# Edits to a minibinder against an Xre/MbcA/ParS-like antitoxin domain

The binder covers a largely helical surface of the target, where aromatic and aliphatic side chains lie among acidic residues and an adjoining loop. The target is an antitoxin Xre/MbcA/ParS-like toxin-binding domain-containing protein from Candidatus Yanofskybacteria, possibly a single domain of it. Every structure and effect reported here is computed rather than measured.

Target sequence: MKNKTTYSQLGKTLGLTDEEFFLLNSAITDNYDIDIPDGEREESIGFRCLNDLMAHIKLLCETVDLLKEVFPDEKIARWFKAKNQLFGGRIPLEIAETQEGAQKLKSFANWLAGHNLCS

Starting binder: MLSKEVIQLFKEIVENLERLVENKGEIKKALARYLVILKKFIKKSIKKADEEDAKELEELLKRVDEAAEKVEKQEKQ

A model of the two together, with the target as the first chain:
């Protein structure tokens, strides 16, 4: 069954309460709430920020889609909350808050899915 | 042109926030601040949407305004 993880399903799969998921989303969104100084077109920069926010959420959804090829949802949630030496002892959920971190998570998930570790 | 994925994301975010507004808690200030940011993104998206999408986004903006009012009214309760 080929289901794409939606924003609503992302929080559920990560085992987050609505409050925890809101706090994650708020931390992500803070990267893209930029005050624009005089001399630039506000609308143009606003759309770049919106597009970057969308791409960030999409990276996390795609990461979860890839991990579902290898792990049951319960294991995905535990993985996201556990300290991981691949990320400097940081918790994957914490590095998900930055665009670079989200890209690293997707790269790892893509590697796992390519190696077919779902036995 | 505004994608359907952006509109769907806004809908899902608003649904999550509406559930949170029913729960009183420590996140009330953070929620009020986030609703302001979300309003800014929706308003900017309306400017780039076709007529059909703009109507849908204006409905979402109304739901965001209602959520913000509920957060504000809970200050004294």
């Amino acid at each position: 069954m080929k289901n794409k993880t939606t924003y609503s399903q992302l929080g559920k799969t990560l085992g987050l309460t609505d409050e925890e998921f809101f706090l994650l989303n708020s931390a992500i969104t803070d990267n893209y709430d930029i005050d624009i100084p005089d001399g630039e077109r506000e609308e143009s920069i606003g759309f770049r920020c919106l597009n970057d926010l969308m791409a960030h959420i999409k990276l996390l959804c795609e990461t979860v889609d890839l991990l579902k090829e290898v792990f049951p949802d319960e294991k995905i949630a535990r993985w996201f909350k556990a300290k991981n030496q691949l990320f400097g002892g940081r918790i994957p959920l914490e590095i998900a808050e930055t665009q670079e971190g989200a890209q690293k998570l997707k790269s790892f998930a893509n590697w796992l899915a390519g190696h077919n570790l779902c036995s | 042109m505004l994608s359907k994925e952006v509109i769907q994301l806004f809908k899902e975010i608003v649904e999550n926030l509406e559930r949170l507004v029913e729960n009183k808690g420590e996140i009330k200030k953070a929620l009020a601040r986030y609703l302001v940011i979300l309003k800014k993104f929706i308003k900017k998206s309306i400017k780039k949407a076709d007529e059909e999408d703009a109507k849908e986004l204006e409905e979402l903006l109304k739901r965001v305004d209602e959520a913000a009012e509920k957060v504000e009214k809970q200050e004294k309760q």

The binder has 77 residues in three helices and meets the target mainly through the first two. Each mutant is built on, and compared with, the baseline, which is the best design up to that point.

## E5V/E12L/L20K

The E5V/E12L/L20K mutant is predicted to bind worse than the starting design, which remains the baseline. In that design, binder E5 forms a salt bridge with target K58, E12 hydrogen-bonds to the backbone of target Y7 and S8, and L20 rests against target D18, E19 and F22. The mutant cannot be placed reliably on the target. Valine and leucine cannot make the glutamates' polar bonds, and lysine brings charge beside an aromatic ring, so any of the three could be responsible.

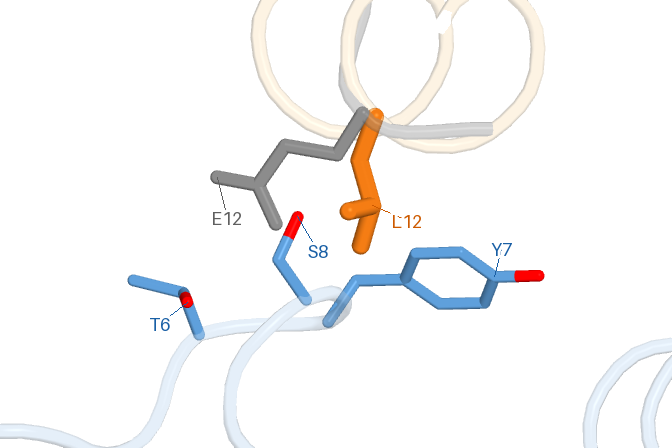
E12L near target T6, Y7 and S8, with the mutant laid onto the baseline pose; the old side chain is gray, the new one orange and target residues blue. These views use one predicted model apiece and draw its polar contacts as dashes; the text counts only contacts that most of the models share.

## K44H

K44H leaves predicted binding essentially unchanged and is not kept. Binder K44, in the second helix, lies against target G46. Histidine retains that contact and adds target E42, while binder I27 picks up target L23, all to no evident benefit.

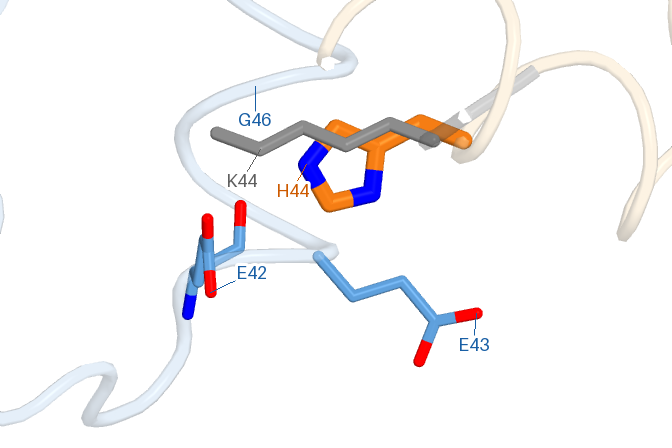
K44H with target E42, E43 and G46.

## E12R/R19K/K40F

Together, E12R/R19K/K40F are expected to hurt, and the baseline stands. The edits alter three polar anchors: the hydrogen bonds from binder E12 to target Y7 and S8, and the salt bridges from binder R19 to target D18 and binder K40 to target D33. No dependable binding mode emerges. Arginine is a poor substitute for a hydrogen-bond acceptor, but this mutant cannot apportion the loss among its edits.

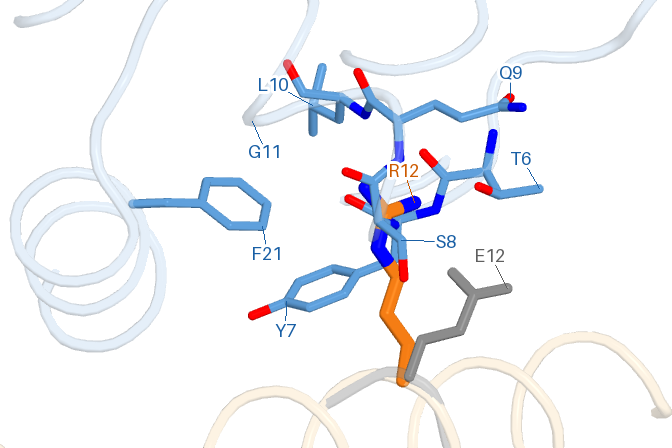
E12R, with the mutant laid onto the baseline pose, beside target T6 to G11 and F21.

## K47R

K47R scores level with the baseline and is set aside. Binder K47 has no persistent partner in the starting design, and arginine only grazes target E43. Binder I27 again reaches target L23. Exchanging one positive side chain for another at this margin seems to matter little.

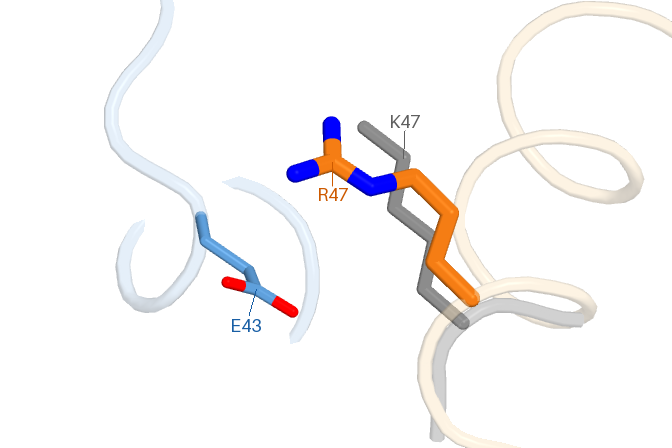
K47R beside target E43.

## K40M

No clear change in binding is predicted for K40M, so it is not adopted. Methionine gives up the salt bridge to target D33 and settles against I36 and P37 in the target loop. Binder R19, F41 and K44 gain contact with target D18, I34 and F47, respectively, while binder Y34 loses target N25 and binder I37 loses target D33. The salt bridge appears replaceable by nonpolar contact.

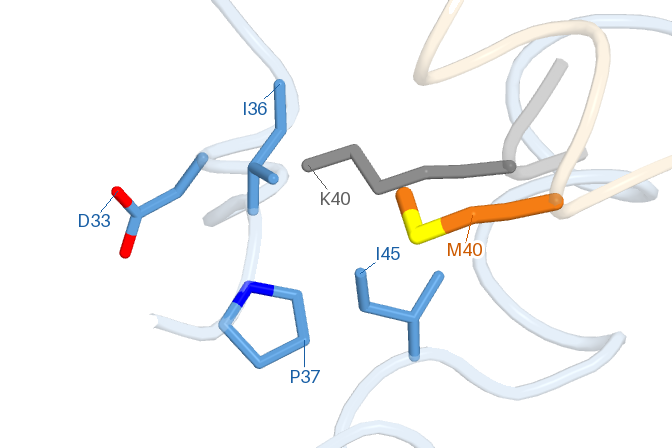
K40M with target D33, I36, P37 and I45.

## F41L

With F41L, predicted binding stays about the same, and the baseline keeps phenylalanine. Binder F41 sits against target C49 and L50, whereas the smaller leucine meets target I34. Binder K40 gains a salt bridge to target D35 and binder I27 touches target L23, but the contacts of binder Y34 with target N25 and binder I37 with target D33 loosen. These shifts may offset one another.

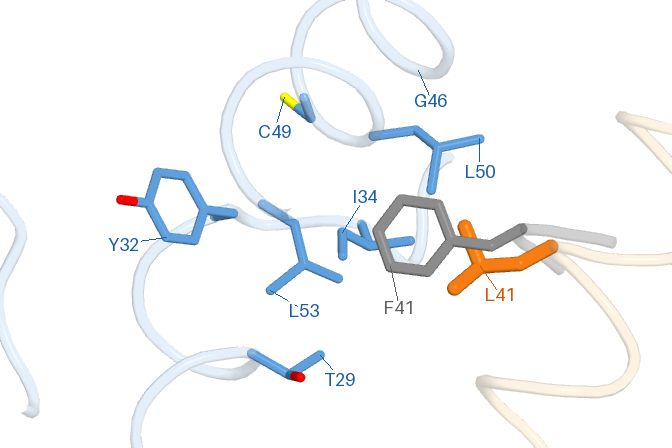
F41L among target residues including I34, C49 and L50.

## E12A/L17K

E12A/L17K is predicted to weaken binding and is discarded. Alanine removes the carboxylate that binds the backbone of target Y7 and S8, and lysine replaces a leucine that lies against target F22. The mutant's position on the target becomes uncertain. Either lost hydrogen bonds or a charge beside the phenyl ring could explain the result.

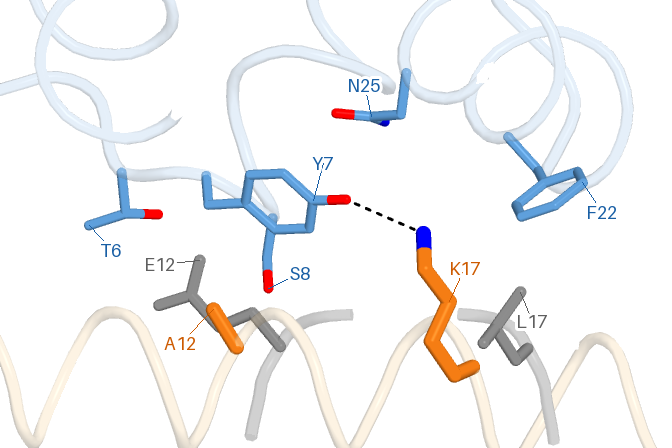
E12A/L17K with target T6, Y7, S8, F22 and N25.

## N16R/A30K

The N16R/A30K mutant is predicted to bind about as well as the baseline, which is retained. Binder N16 hydrogen-bonds to target D18. Arginine turns this into a salt bridge, reaches the backbone of target S8 and lies along target Y7 and F21. Lysine at binder position 30 keeps alanine's contact with target F22 and adds L23. Elsewhere, binder R33 pairs with target D33, and binder Y34 loses its hydrogen bond to target N25. The extra contacts bring no net gain, perhaps because long, flexible side chains are costly to immobilize.

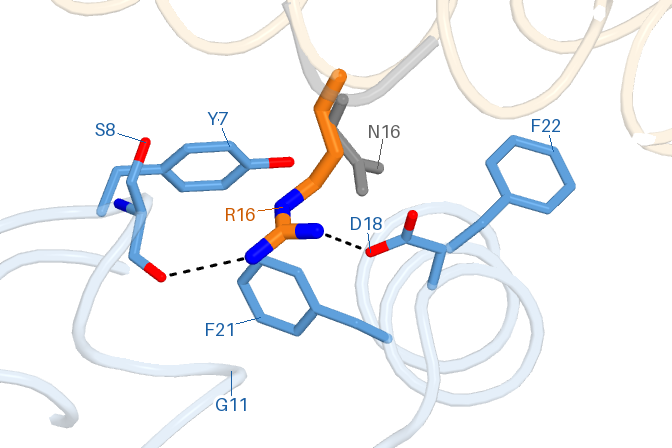
N16R with target Y7, S8, G11, D18, F21 and F22.

## F41H

F41H is expected neither to help nor to hurt, and it is not carried forward. The more polar histidine leaves target C49 and L50 and touches target G46. Together with F41L, this suggests that the phenylalanine contacts at binder position 41 are not essential.

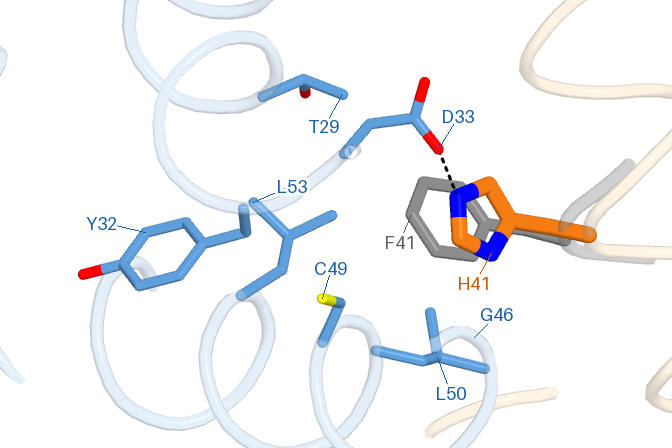
F41H among target residues including G46, C49 and L50.

## K40F

On its own, K40F is predicted to strengthen binding, and it becomes the baseline. The salt bridge to target D33 gives way to a ring resting against target I36 and G46. Binder F41 gains target I34 and binder K44 gains target F47, although binder Y34 draws away from target N25 and T29.

Glycine has no side chain, so target G46 plausibly leaves room for a flat ring. Methionine reaches I36 but not G46, which may explain its neutral result. The loss in E12R/R19K/K40F now seems more likely to arise from the other two edits.

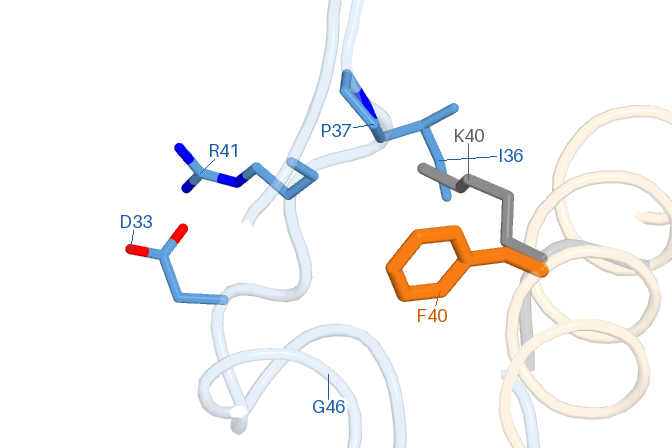
K40F with target D33, I36, P37, R41 and G46.

## N16H

N16H is predicted to bind much better and joins K40F in the baseline. Asparagine offers only a hydrogen bond to target D18. Histidine hydrogen-bonds to target Y7 and the D18 backbone, and nestles among target Y7, D18, F21 and F22.

A compact ring with polar nitrogens probably suits this site because it can fit among aromatic side chains while satisfying nearby polar groups. Arginine, tried alongside A30K, also reaches target Y7 and F21, but it lacks the F22 contact and the hydrogen bond to Y7.

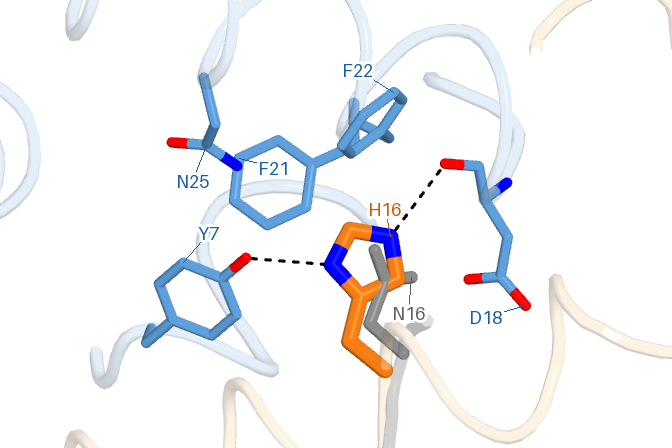
N16H with target Y7, D18, F21, F22 and N25.

## I13M

I13M makes no appreciable difference to predicted binding, and isoleucine stays. Both side chains at this position in the binder's first helix lean on target Y7. The longer methionine finds no additional partner.

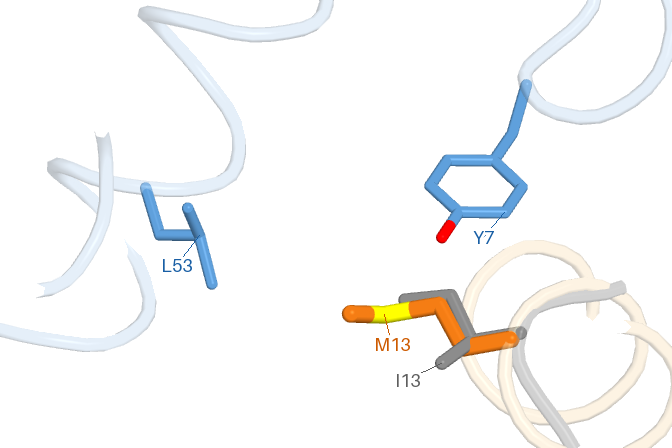
I13M with target Y7 and L53.

## K44L/K48I

K44L/K48I scores above the baseline, and both edits are carried forward. The two binder lysines, a helical turn apart, each touch target F47. Leucine at position 44 spans target E43, G46 and F47, while isoleucine at position 48 maintains the F47 contact. Binder I37 also gains target T29. Branched nonpolar side chains likely cover the target's phenyl ring better than lysines do, though neither edit is tested alone.

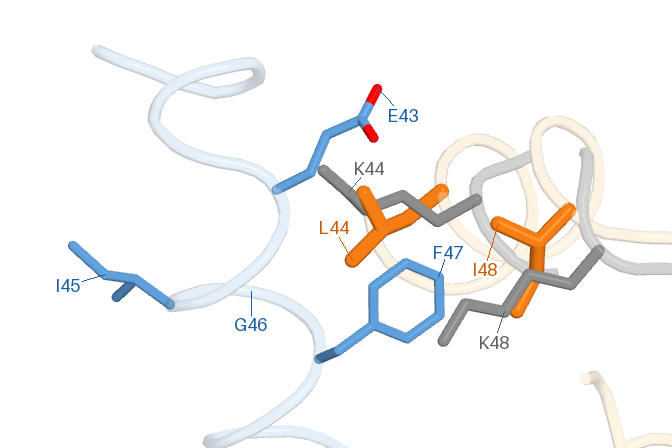
K44L/K48I with target E43, I45, G46 and F47.

## K29Y/E58K

Predicted binding is about unchanged by K29Y/E58K, and neither edit is kept. Binder position 29 is in the second helix and position 58 in the third. Neither holds a lasting contact with the target before or after, consistent with the neutral result.

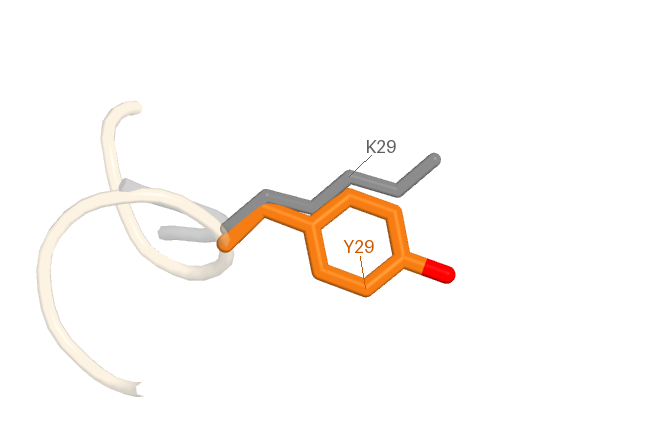
K29Y, with no target residue close enough to be drawn.

## V36R

V36R scores about the same as the baseline and is dropped. Neither valine nor arginine at binder position 36 engages the target consistently here. Neighboring binder I37 gains contact with target I34, without apparent advantage.

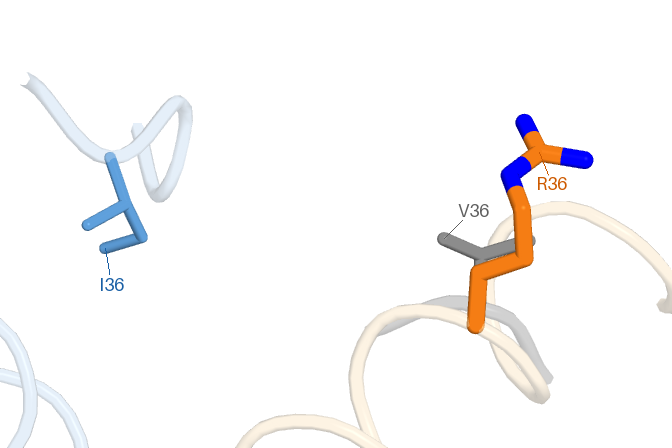
V36R near target I36.

## E12K/F40W/L44F

The E12K/F40W/L44F mutant is predicted to bind far worse, leaving the baseline in place. Lysine at binder position 12 still touches target Y7 but loses the hydrogen bonds to Y7 and S8. The larger rings keep their predecessors' contacts, with binder W40 adding target E42 and binder F44 adding target L50. Binder V6 also meets target L50, while the salt bridge that binder K47 makes to target E43 in the baseline disappears.

Loss of the E12 carboxylate is a plausible cause, since every mutant lacking it scores lower. That edit is never isolated, however, and crowding by the two rings may contribute.

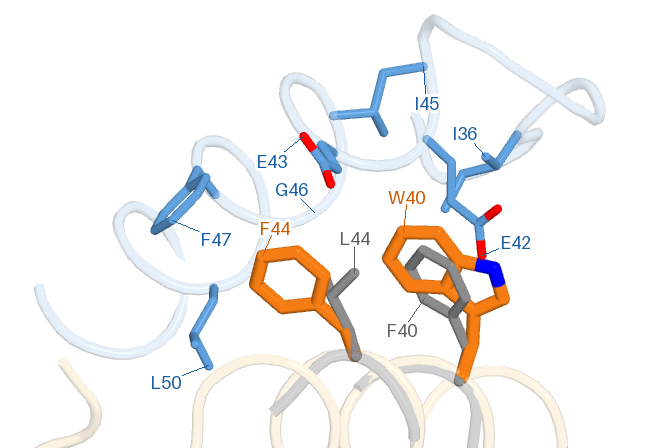
F40W/L44F with target I36, E42, E43, I45, G46, F47 and L50.

## V14A/D65E/E75I

V14A/D65E/E75I is expected to help, and all three edits enter the baseline. Binder position 14 lies in the first helix and positions 65 and 75 in the third, and none holds a steady target contact in either design. Binder R33 gains hydrogen bonds to target T29 and the target I34 backbone, plus a salt bridge to target D35. Binder I37 loses target T29, and binder F41 loses target I34. The edits may subtly reposition the helices, but the contacts do not establish how the gain arises or which edit provides it.

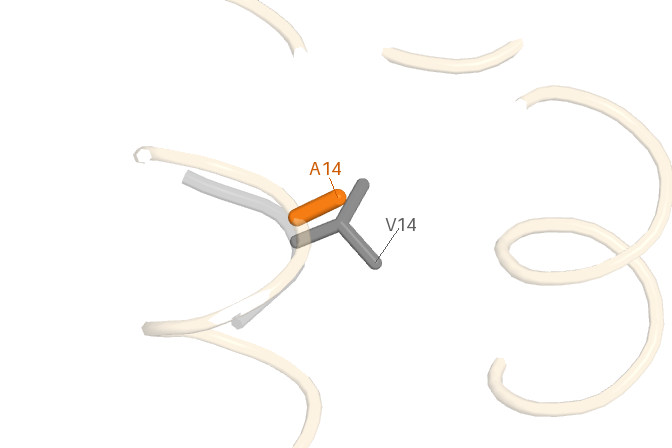
V14A, with no target residue close enough to be drawn.

## Final design

The best design overall carries V14A/N16H/K40F/K44L/K48I/D65E/E75I. It has a confidently modelled interface and is predicted to bind far better than the starting design.

Final binder: MLSKEVIQLFKEIAEHLERLVENKGEIKKALARYLVILKFFIKLSIKIADEEDAKELEELLKRVEEAAEKVEKQIKQ

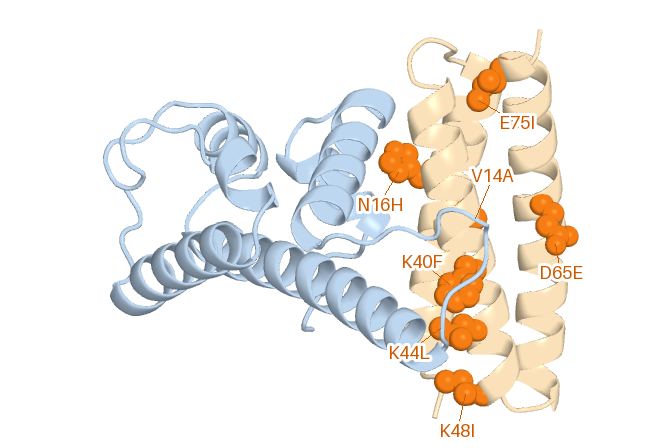
The final complex, with the target pale blue, the binder pale orange and side chains that differ from the start as orange spheres.

## What the target wants from a binder

Around target Y7, D18, F21 and F22, the predictions favor a compact, hydrogen-bonding ring, supplied by binder H16. Beside it, they favor keeping binder E12, whose carboxylate binds target T6, S8 and the Y7–S8 backbone. Nonpolar binder residues complete this region: L17, L20, I27, A30, L31 and Y34 surround target F22, L9 and I13 meet target Y7, and V6 and F10 cover target M54 and L50.

On the binder's second helix, the predictions favor phenylalanine at position 40, against target I36 and G46, and branched nonpolar residues at 44 and 48, over target F47. Binder R19, R33 and K47 supply salt bridges to the acidic border. Binder positions 13, 36, 41 and 47 tolerate the substitutions tried.

The predictions argue against replacing binder E12, putting lysine at 17 or 20, or enlarging the side chains at 40 and 44, although each of these cautions rests on combined edits. Additional contacts alone do not reliably improve predicted binding.